The target is hypoxanthine phosphoribosyltransferase.

Target sequence: MKERVEVMISADAISKRLEEMAEQIYEDFGGEQVELVCVLKGAVMTLTELSKRLKMPVTMSFMDVSSYGNGTESSGKIKILRDLDEDISGKNVLLIEDIIDSGRTLSHLRDLLLKREPKSFKICTLLDKPDRRVADVPVDYVGFTIPDAFVVGYGLDYAQRYRNLNYVGILHFDEA

Starting minibinder sequence: MSEELEEFLEDFQERDSRASLFRHLFGEEKIARLVSRLYEEYPDEEFEKEFDKEFERELERKYR

Backbone model:
């Protein structure tokens, strides 16, 4: 069995799109300070590259969540493995994810974070895979809408591999 | 399938890259059956290890 990656979204296309989104985010928050909340691990590259293009003051927080395991979570089916270090109450919050497909986990996370009473709350994903959508989650900024393909790169992995690709690619399997 | 297991399955598929790939390669029904069996048979700390073993077996079978 051989793995092969086909480029779907180039590094240049991602760079241009991140710049466009950063301009829109700046306008929407009125140039006010924004707390960027990154969901580990997949969103790390999108967070860092987007933050370099944001013109307002930004701060960064990281969290790690799971649908199973020993964690606890008051709003339902999410278990917090690592919670934010800082209180987000009264802050402008932008949640950064790498991809939304079903929207179920993102919907639960949104509900959890809104209970912490931020001043404002918006969601940015690099990728949107709407063919699998089951939960109605308002995503305010979408980098690219993609078909139901298995993608890697720009933080997205297969078995922890490919995260460091500077593009988004389709992972294929060929016979050896 | 219970509502709890169904939600677990969907969350697992969204959050685990091997689960997501398994679904993509082998379909919704097959991953649902595998996850349902492992969820009942194994404690939480063994679930992922057993899923990985079964995934490797399925990959070897398909791409022999």
């Amino acid at each position: 069995m051989k793995e092969r990656v086909e480029v779907m979204i180039s590094a240049d296309a991602i760079s241009k799109r991140l710049e466009e989104m950063a301009e829109q985010i700046y306008e929407d928050f009125g140039g006010e300070q924004v707390e960027l909340v990154c969901v580990l691990k997949g969103a790390v590259m999108t967070l860092t590259e987007l933050s370099k293009r944001l013109k307002m003051p930004v701060t960064m927080s990281f969290m790690d969540v799971s649908s199973y395991g020993n964690g606890t979570e008051s709003s339902g089916k999410i278990k917090i493995l690592r919670d934010l270090d800082e209180d987000i109450s009264g802050k402008n919050v932008l949640l950064i994810e790498d991809i939304i497909d079903s929207g179920r986990t993102l919907s639960h996370l949104r509900d959890l974070l809104l209970k912490r009473e931020p001043k404002s709350f918006k969601i940015c994903t690099l990728l949107d895979k709407p063919d699998r959508r089951v939960a109605d989650v308002p995503v305010d900024y979408v980098g690219f809408t993609i078909p139901d393909a298995f993608v890697v790169g720009y933080g997205l992995d297969y078995a922890q591999r490919y995260r460091n690709l500077n593009y988004v690619g389709i992972l294929h399997f060929d016979e050896a | 399938m219970s509502e709890e297991l169904e939600e677990f399955l969907e969350d697992f598929q969204e959050r685990d890259s091997r689960a997501s790939l398994f679904r993509h390669l082998f379909g919704e029904e097959k991953i649902a059956r595998l996850v349902s069996r492992l969820y009942e048979e194994y404690p939480d700390e063994e679930f992922e290890k057993e899923f990985d073993k079964e995934f490797e077996r399925e990959l070897e079978r398909k791409y022999r």

Every structure and outcome here is computed, with nothing measured in a lab.

Problem: Is the mutant with tryptophan in place of Arg18 and glutamine in place of Glu28 predicted to be the better binder?

Solution: No, it is predicted to be comparable, so the starting design remains the baseline. In the binder's second helix, Trp18 lies against the target's Tyr158 and Ala159, as arginine did. In the third, neutral Gln28 gives up a salt bridge to the target's Arg132, which suggests that this charge pair is dispensable.

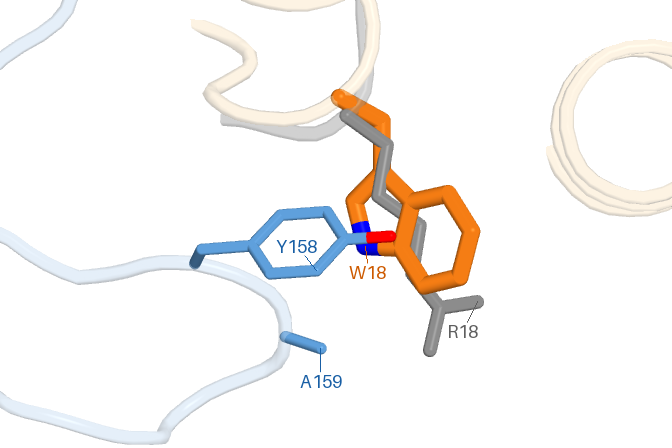
Tryptophan (orange) in place of Arg18 (gray), with the target's Tyr158 and Ala159 (blue). Only one of the repeated predictions is pictured each time, with dashes for its possible hydrogen bonds; the text counts only contacts that most of the models share.

Problem: Would ordering the mutant with leucine in place of Ser17 and lysine in place of His24 be expected to give a better binder?

Solution: No, a far worse one is predicted. In the baseline, the loop residue Ser17 hydrogen-bonds to the target's Asp157 and the backbone of Ala159, while His24 in the second helix rests on the target's Ala149 and Phe150. Leucine lacks the hydroxyl and lysine lacks the ring. Either loss could matter, but the mutant cannot be placed reliably.

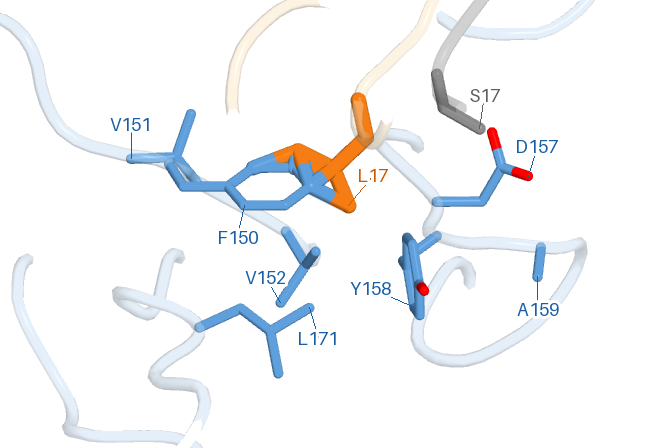
Leucine in place of Ser17, with target residues including Asp157, Tyr158 and Ala159.

Problem: Would you keep or drop the mutant with asparagine in place of His24 and isoleucine in place of Leu59?

Solution: Drop it; predicted binding suffers badly. Asparagine offers less surface than histidine to the target's Ala149 and Phe150, and isoleucine reshapes a fourth-helix side chain that touches the target's Met1. The new pose is uncertain, though a second setback involving His24 hints that its ring matters.

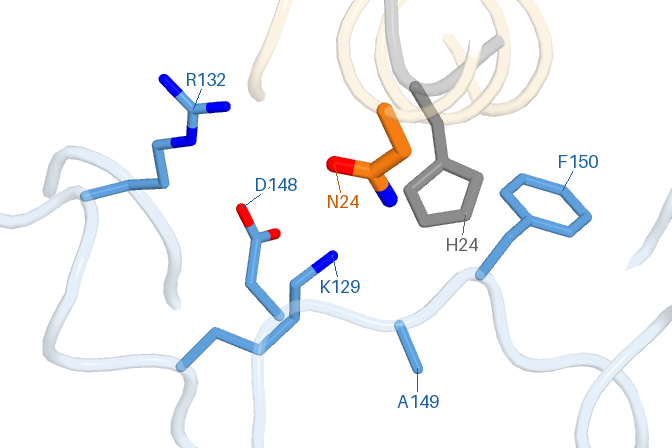
Asparagine in place of His24, with target residues including Asp148, Ala149 and Phe150.

Problem: Are arginine in place of Glu7 and valine in place of Leu59 likely to strengthen binding?

Solution: No, they are predicted to weaken it. Glu7, in the first helix, forms salt bridges with the target's Lys77 and Arg104, which could repel an arginine. Valine also has less reach toward the target's Met1. Without a dependable pose, both explanations are tentative.

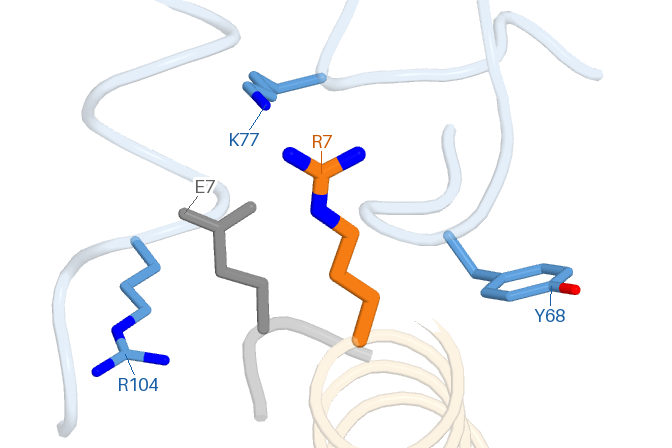
Arginine in place of Glu7, with the target's Tyr68, Lys77 and Arg104.

Problem: Do isoleucine in place of Ser17 and phenylalanine in place of Ser20 bring about stronger predicted binding than the baseline's?

Solution: No, modelled binding weakens sharply. Isoleucine cannot make serine's side-chain hydrogen bonds near the target's Asp157. Ser20, in the second helix, only grazes the target's Phe150, and a large ring may not fit there. The model leaves the new arrangement unresolved.

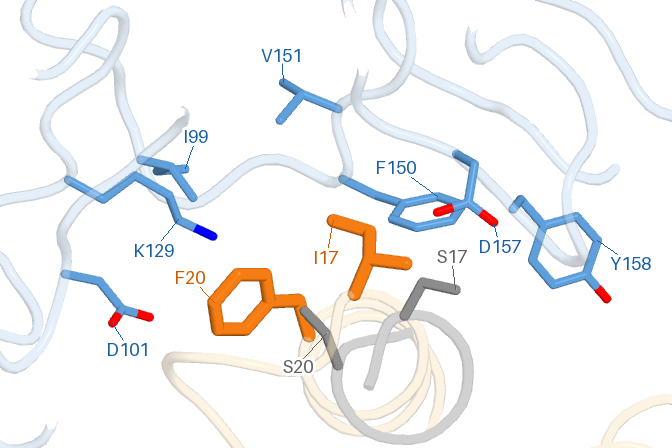
Isoleucine in place of Ser17 and phenylalanine in place of Ser20, with target residues including Phe150 and Asp157.

Problem: Does the mutant with leucine in place of Gln13 and alanine in place of Ser17 hold the target more tightly in the model?

Solution: Seemingly not; its predicted grip loosens greatly, and its position is uncertain. Gln13, in the first helix, has no lasting target contact, so suspicion falls on position 17. Alanine is small enough to make crowding unlikely, which points toward the missing hydroxyl, although neither change is tested alone.

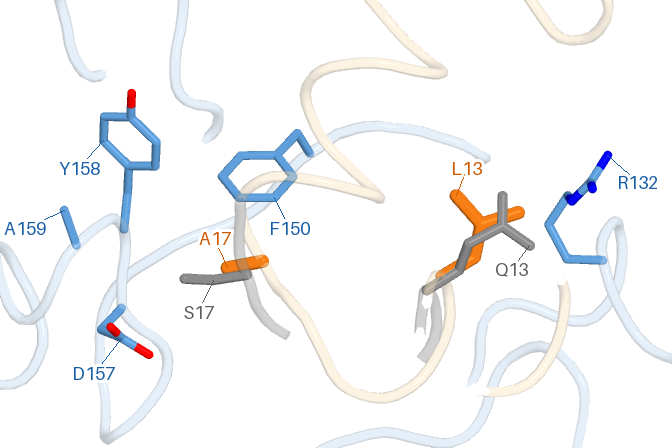
Alanine in place of Ser17 and leucine in place of Gln13, with target residues including Asp157 and Ala159.

Problem: Is the mutant with glutamate in place of Asp11 and lysine in place of Arg15 predicted to be the better binder?

Solution: No, it is predicted to be comparable. The longer Glu11, in the first helix, trades the target's Ser67 and Thr105 for Arg104 and a hydrogen bond to His108. In the loop, Lys15 still touches the target's Val65 but loses arginine's hydrogen bond to that backbone, along with its other contacts. Gains and losses may offset each other, and the baseline stays.

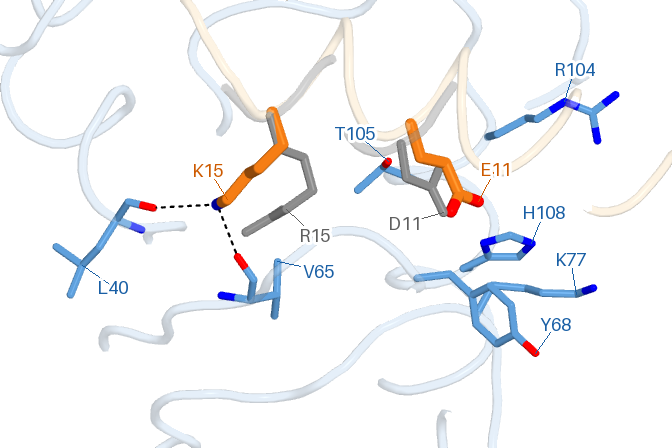
Lysine in place of Arg15 and glutamate in place of Asp11, with target residues including Val65, Arg104 and His108.

Problem: Would ordering the mutant with methionine in place of Phe8 and arginine in place of Glu10 be expected to give a better binder?

Solution: No, an equivalent one is predicted. Both changes lie in the first helix, where Met8 preserves the contact with the target's Tyr68. Arg10 touches the target's Val134 but turns a salt bridge with Arg104 into a meeting of like charges. The binder's Asp11 now pairs with that arginine, perhaps compensating.

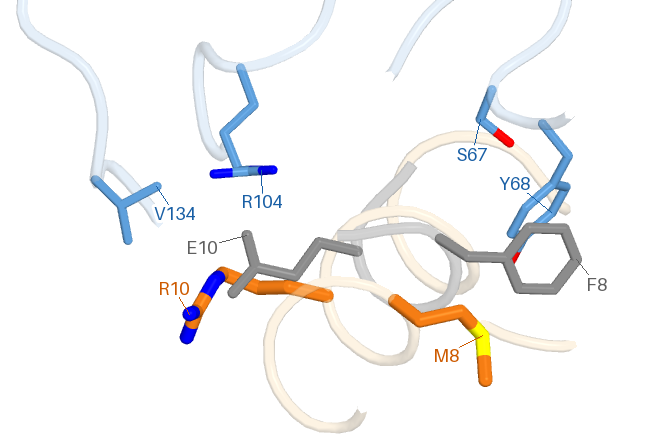
Arginine in place of Glu10 and methionine in place of Phe8, with the target's Ser67, Tyr68, Arg104 and Val134.

Problem: Would you keep or drop the mutant with tyrosine in place of Gln13 and isoleucine in place of Glu48?

Solution: Either way; predicted binding hardly shifts, so the baseline stands. Position 13 still finds no steady partner. In the fourth helix, Ile48 keeps glutamate's contact with the target's Tyr68 without the hydrogen bond, suggesting that the bond adds little.

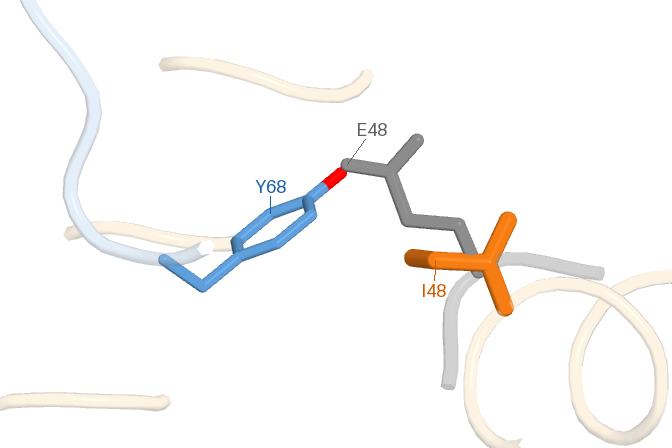
Isoleucine in place of Glu48, with the target's Tyr68.

Problem: Are aspartate in place of Glu40 and phenylalanine in place of Tyr63 likely to strengthen binding?

Solution: No, they are predicted to be neutral. Neither acid at position 40, in the third helix, engages the target consistently. Near the end of the fourth helix, Phe63 meets the target's Met1 and Phe173 just as tyrosine does, so the ring appears sufficient for this hydrophobic patch.

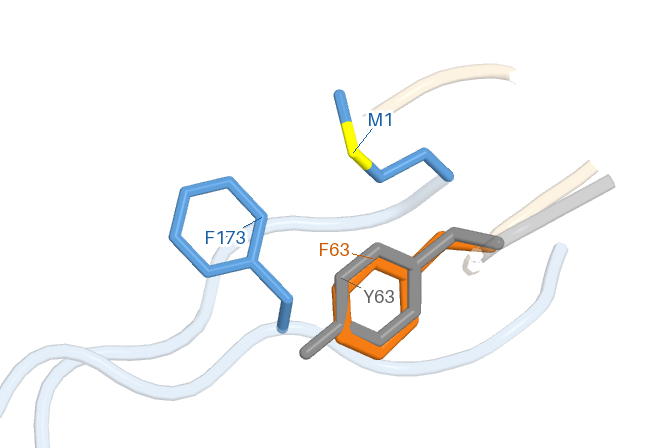
Phenylalanine in place of Tyr63, with the target's Met1 and Phe173.

Problem: Do tryptophan in place of Glu7 and histidine in place of Ser17 bring about stronger predicted binding than the baseline's?

Solution: No, modelled binding weakens, and no clear pose emerges. Tryptophan removes the charge that pairs with the target's Lys77 and Arg104. Histidine can form hydrogen bonds, but may be too large to make serine's bond with the target's Asp157.

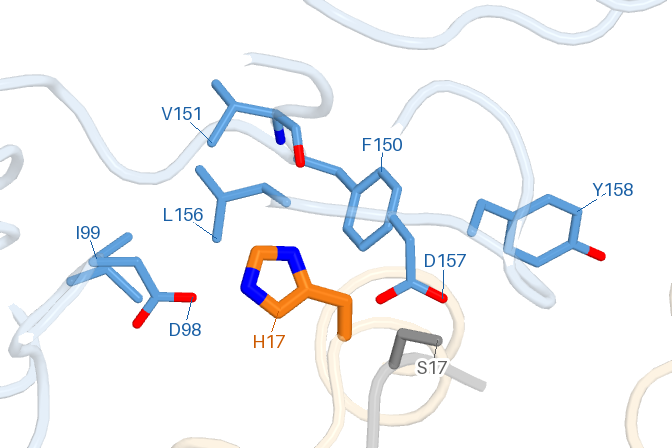
Histidine in place of Ser17, with target residues including Leu156, Asp157 and Tyr158.

Problem: Does the mutant with phenylalanine in place of Ser20 and isoleucine in place of Leu25 hold the target more tightly in the model?

Solution: Seemingly not; its predicted grip is much looser. Phe20 again adds bulk near the target's Phe150, while isoleucine's branching may disturb the second helix where Leu25 meets the target's Phe173. The pose is too doubtful to confirm either idea.

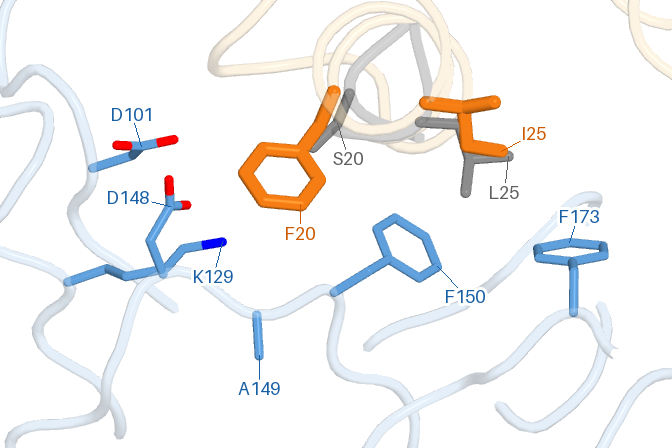
Phenylalanine in place of Ser20 and isoleucine in place of Leu25, with target residues including Phe150 and Phe173.

Problem: Is the mutant with aspartate in place of Glu10 and aspartate in place of Glu14 predicted to be the better binder?

Solution: Yes, it is predicted to be better, and it becomes the baseline. Asp10 keeps the salt bridge to the target's Arg104 and adds contact with Ser102. In the loop, Asp14 hydrogen-bonds to the side chain and backbone of the target's Ser102, giving up Thr105 and remaining near the like-charged Asp101. The binder's Arg15 gains a salt bridge to the target's Glu97 and a hydrogen bond to the Leu40 backbone. Together, the shorter acids may let the loop sit more snugly.

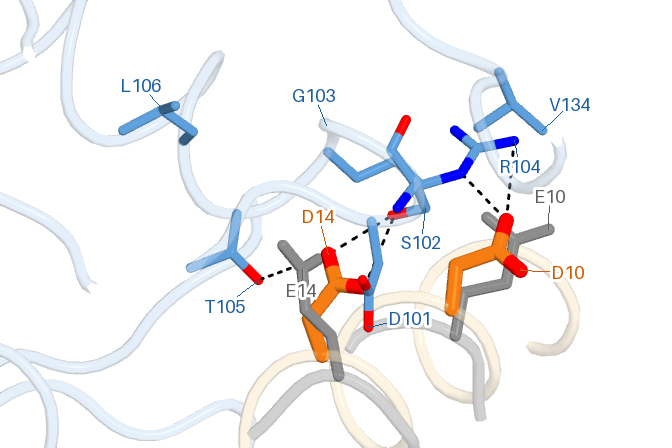
Aspartate in place of both Glu14 and Glu10, with target residues including Ser102, Arg104 and Thr105.

Problem: Would ordering the mutant with glutamine in place of Phe12 and proline in place of Glu48 be expected to give a better binder?

Solution: No, a worse one is predicted. Both original residues touch the target's Tyr68, and both replacements leave it. The binder shifts, bringing Gln12 in the first helix to the target's Asp101, Phe150 and Val151, while the binder's Glu7 loses its salt bridges. Proline may also distort the fourth helix.

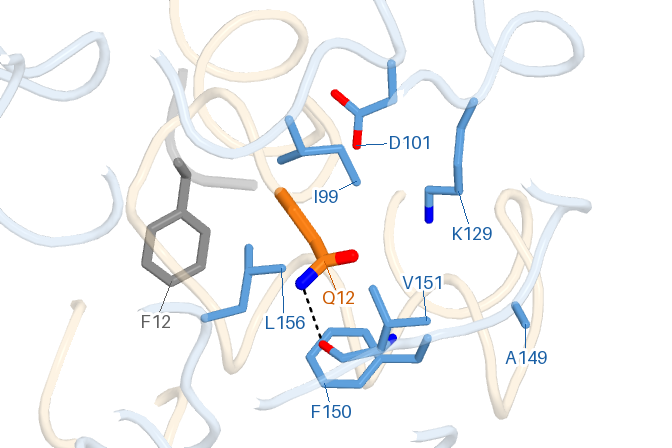
Glutamine in place of Phe12, with the old binder overlaid on the new pose and target residues including Asp101, Phe150 and Val151.

Problem: Would you keep or drop the mutant with tyrosine in place of Phe8 and asparagine in place of Asp16?

Solution: Keep it; predicted binding improves, making this the baseline. The pose shifts, and Tyr8 meets the target's Gly69 and Asn70 instead of Tyr68. In the loop, Asp16 only brushed the target's Tyr68, whereas Asn16 nestles against Phe150, Val151 and Leu156 and hydrogen-bonds to the Val151 backbone. A neutral amide plausibly suits these hydrophobic neighbours better than an acid, though the two changes share the credit.

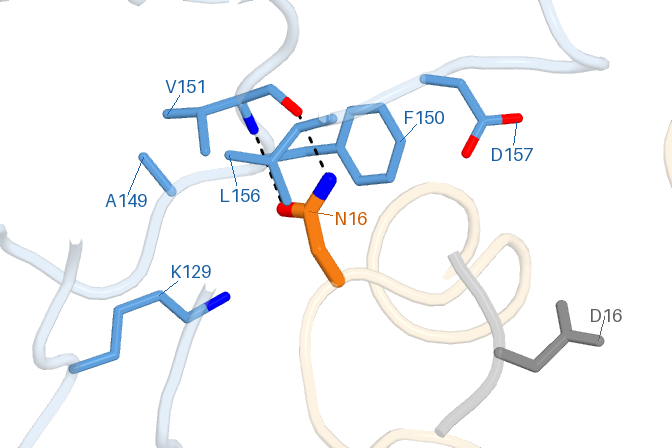
Asparagine in place of Asp16, with the old binder overlaid on the new pose and target residues including Phe150, Val151 and Leu156.

Problem: Are tryptophan in place of Tyr39 and phenylalanine in place of Leu59 likely to strengthen binding?

Solution: No, they are predicted to weaken it. In the third helix, Trp39 turns a glancing contact with the target's Asn70 into a closer one with a backbone hydrogen bond. Phe59 touches the target's Met1 and Phe173, as leucine does in this baseline. These contacts do not explain the decline, but the binder's Arg15 loses the target's Asp98 and Ile99, and its Arg18 loses the target's Tyr158.

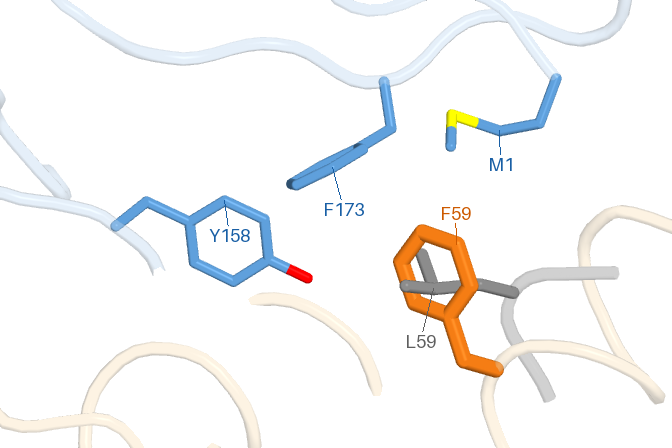
Phenylalanine in place of Leu59, with the target's Met1, Tyr158 and Phe173.

Problem: Do asparagine in place of Ser20 and leucine in place of Asp52 bring about stronger predicted binding than the baseline's?

Solution: No, modelled binding weakens greatly. Asn20 makes fuller contact with the target's Phe150, while position 52 in the fourth helix has no steady partner before or after. The binder shifts, and its Asp11 and Arg15 lose salt bridges to the target's Arg104, Glu97 and Asp98. As with phenylalanine, a larger residue at position 20 may be pushing the loop out of place.

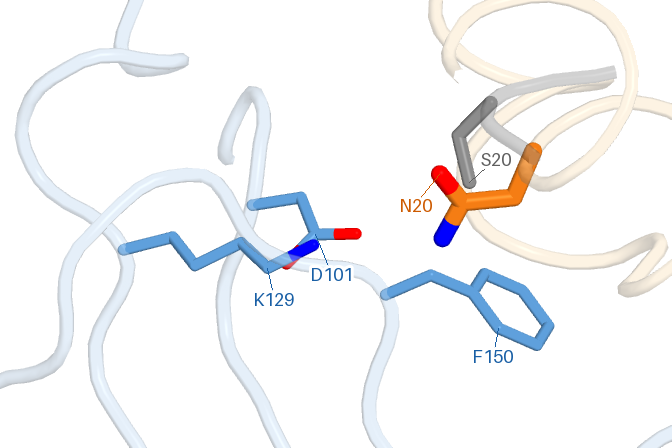
Asparagine in place of Ser20, with the target's Asp101, Lys129 and Phe150.

Problem: Does the mutant with isoleucine in place of Asp11 and phenylalanine in place of Leu59 hold the target more tightly in the model?

Solution: Seemingly yes; predicted binding improves, and this becomes the baseline. Ile11 exchanges a salt bridge with the target's Arg104 for contact with Ser67, Lys77 and Arg104, whose long side chains offer nonpolar surface despite their charged tips. The binder's Glu7 gains a hydrogen bond to the target's His108. Phe59 keeps leucine's partners and also appeared in a weaker mutant, so Ile11 is the likelier contributor, though it is not tested alone.

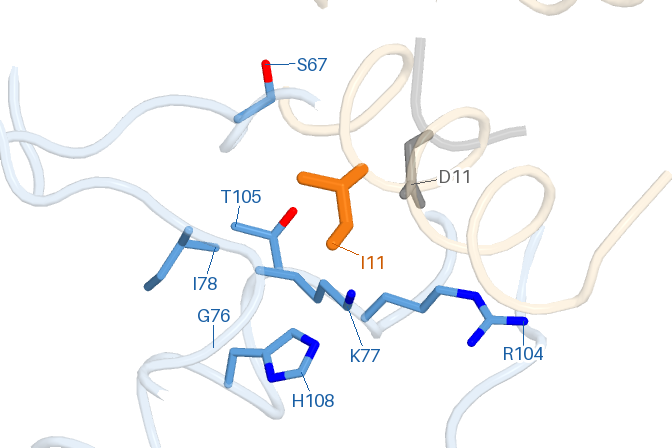
Isoleucine in place of Asp11, with target residues including Ser67, Lys77 and Arg104.

Problem: Is the mutant with glutamine in place of Asp14 and phenylalanine in place of Tyr42 predicted to be the better binder?

Solution: No, it is predicted to be comparable, so neither change is kept. In this baseline, Asp14 hydrogen-bonds to the target's Ser102 and Thr105. Gln14 bonds to Glu97 and Thr105 instead and removes the like charge near Asp101, but the binder's Asn16 loses its bond to the target's Val151, perhaps cancelling any benefit. Position 42, in a loop, makes no lasting target contact with either ring.

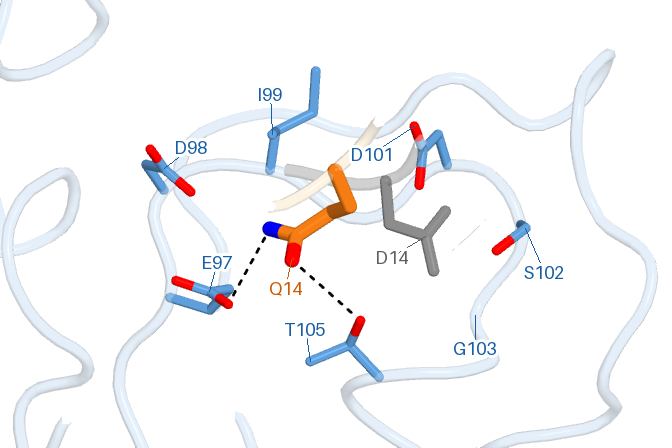
Glutamine in place of Asp14, with target residues including Glu97, Asp101, Ser102 and Thr105.

The best design overall carries Tyr8, Asp10, Ile11, Asp14, Asn16 and Phe59. It is predicted to bind far better than the starting design, with a confidently modelled interface.

Final sequence: MSEELEEYLDIFQDRNSRASLFRHLFGEEKIARLVSRLYEEYPDEEFEKEFDKEFEREFERKYR

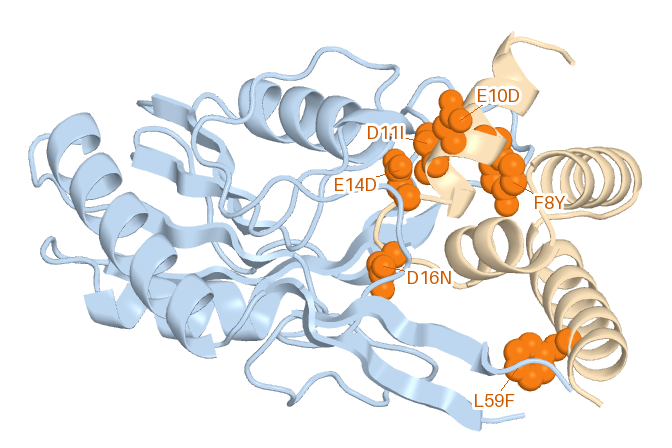
The final complex, with the target pale blue, the binder pale orange and the side chains that differ from the start as orange spheres.

Against this target, the predictions favor a first helix with acids at positions 7 and 10 facing the target's Lys77 and Arg104, hydrophobic isoleucine at 11 against those same side chains, and a ring at 8 beside the target's Tyr68 and Gly69. In the following loop, they favor a hydrogen-bonding residue at 14 for the target's Thr105, arginine at 15 for its Glu97, and neutral asparagine at 16 for its Val151 backbone. The binder's Leu21, His24, Leu25, Phe59 and Tyr63 cover the largely hydrophobic surface formed by the target's Phe150, Tyr158, Phe173 and Met1, with His24 also hydrogen-bonding to the target's Asp148.

The predictions argue against replacing the binder's Glu7, Ser17 or His24, enlarging Ser20, putting isoleucine or valine at 59, or combining glutamine at 12 with proline at 48. Each warning rests on paired changes, and Ser17 is not among the final design's main contacts, so its role may depend on the pose or on shaping the loop.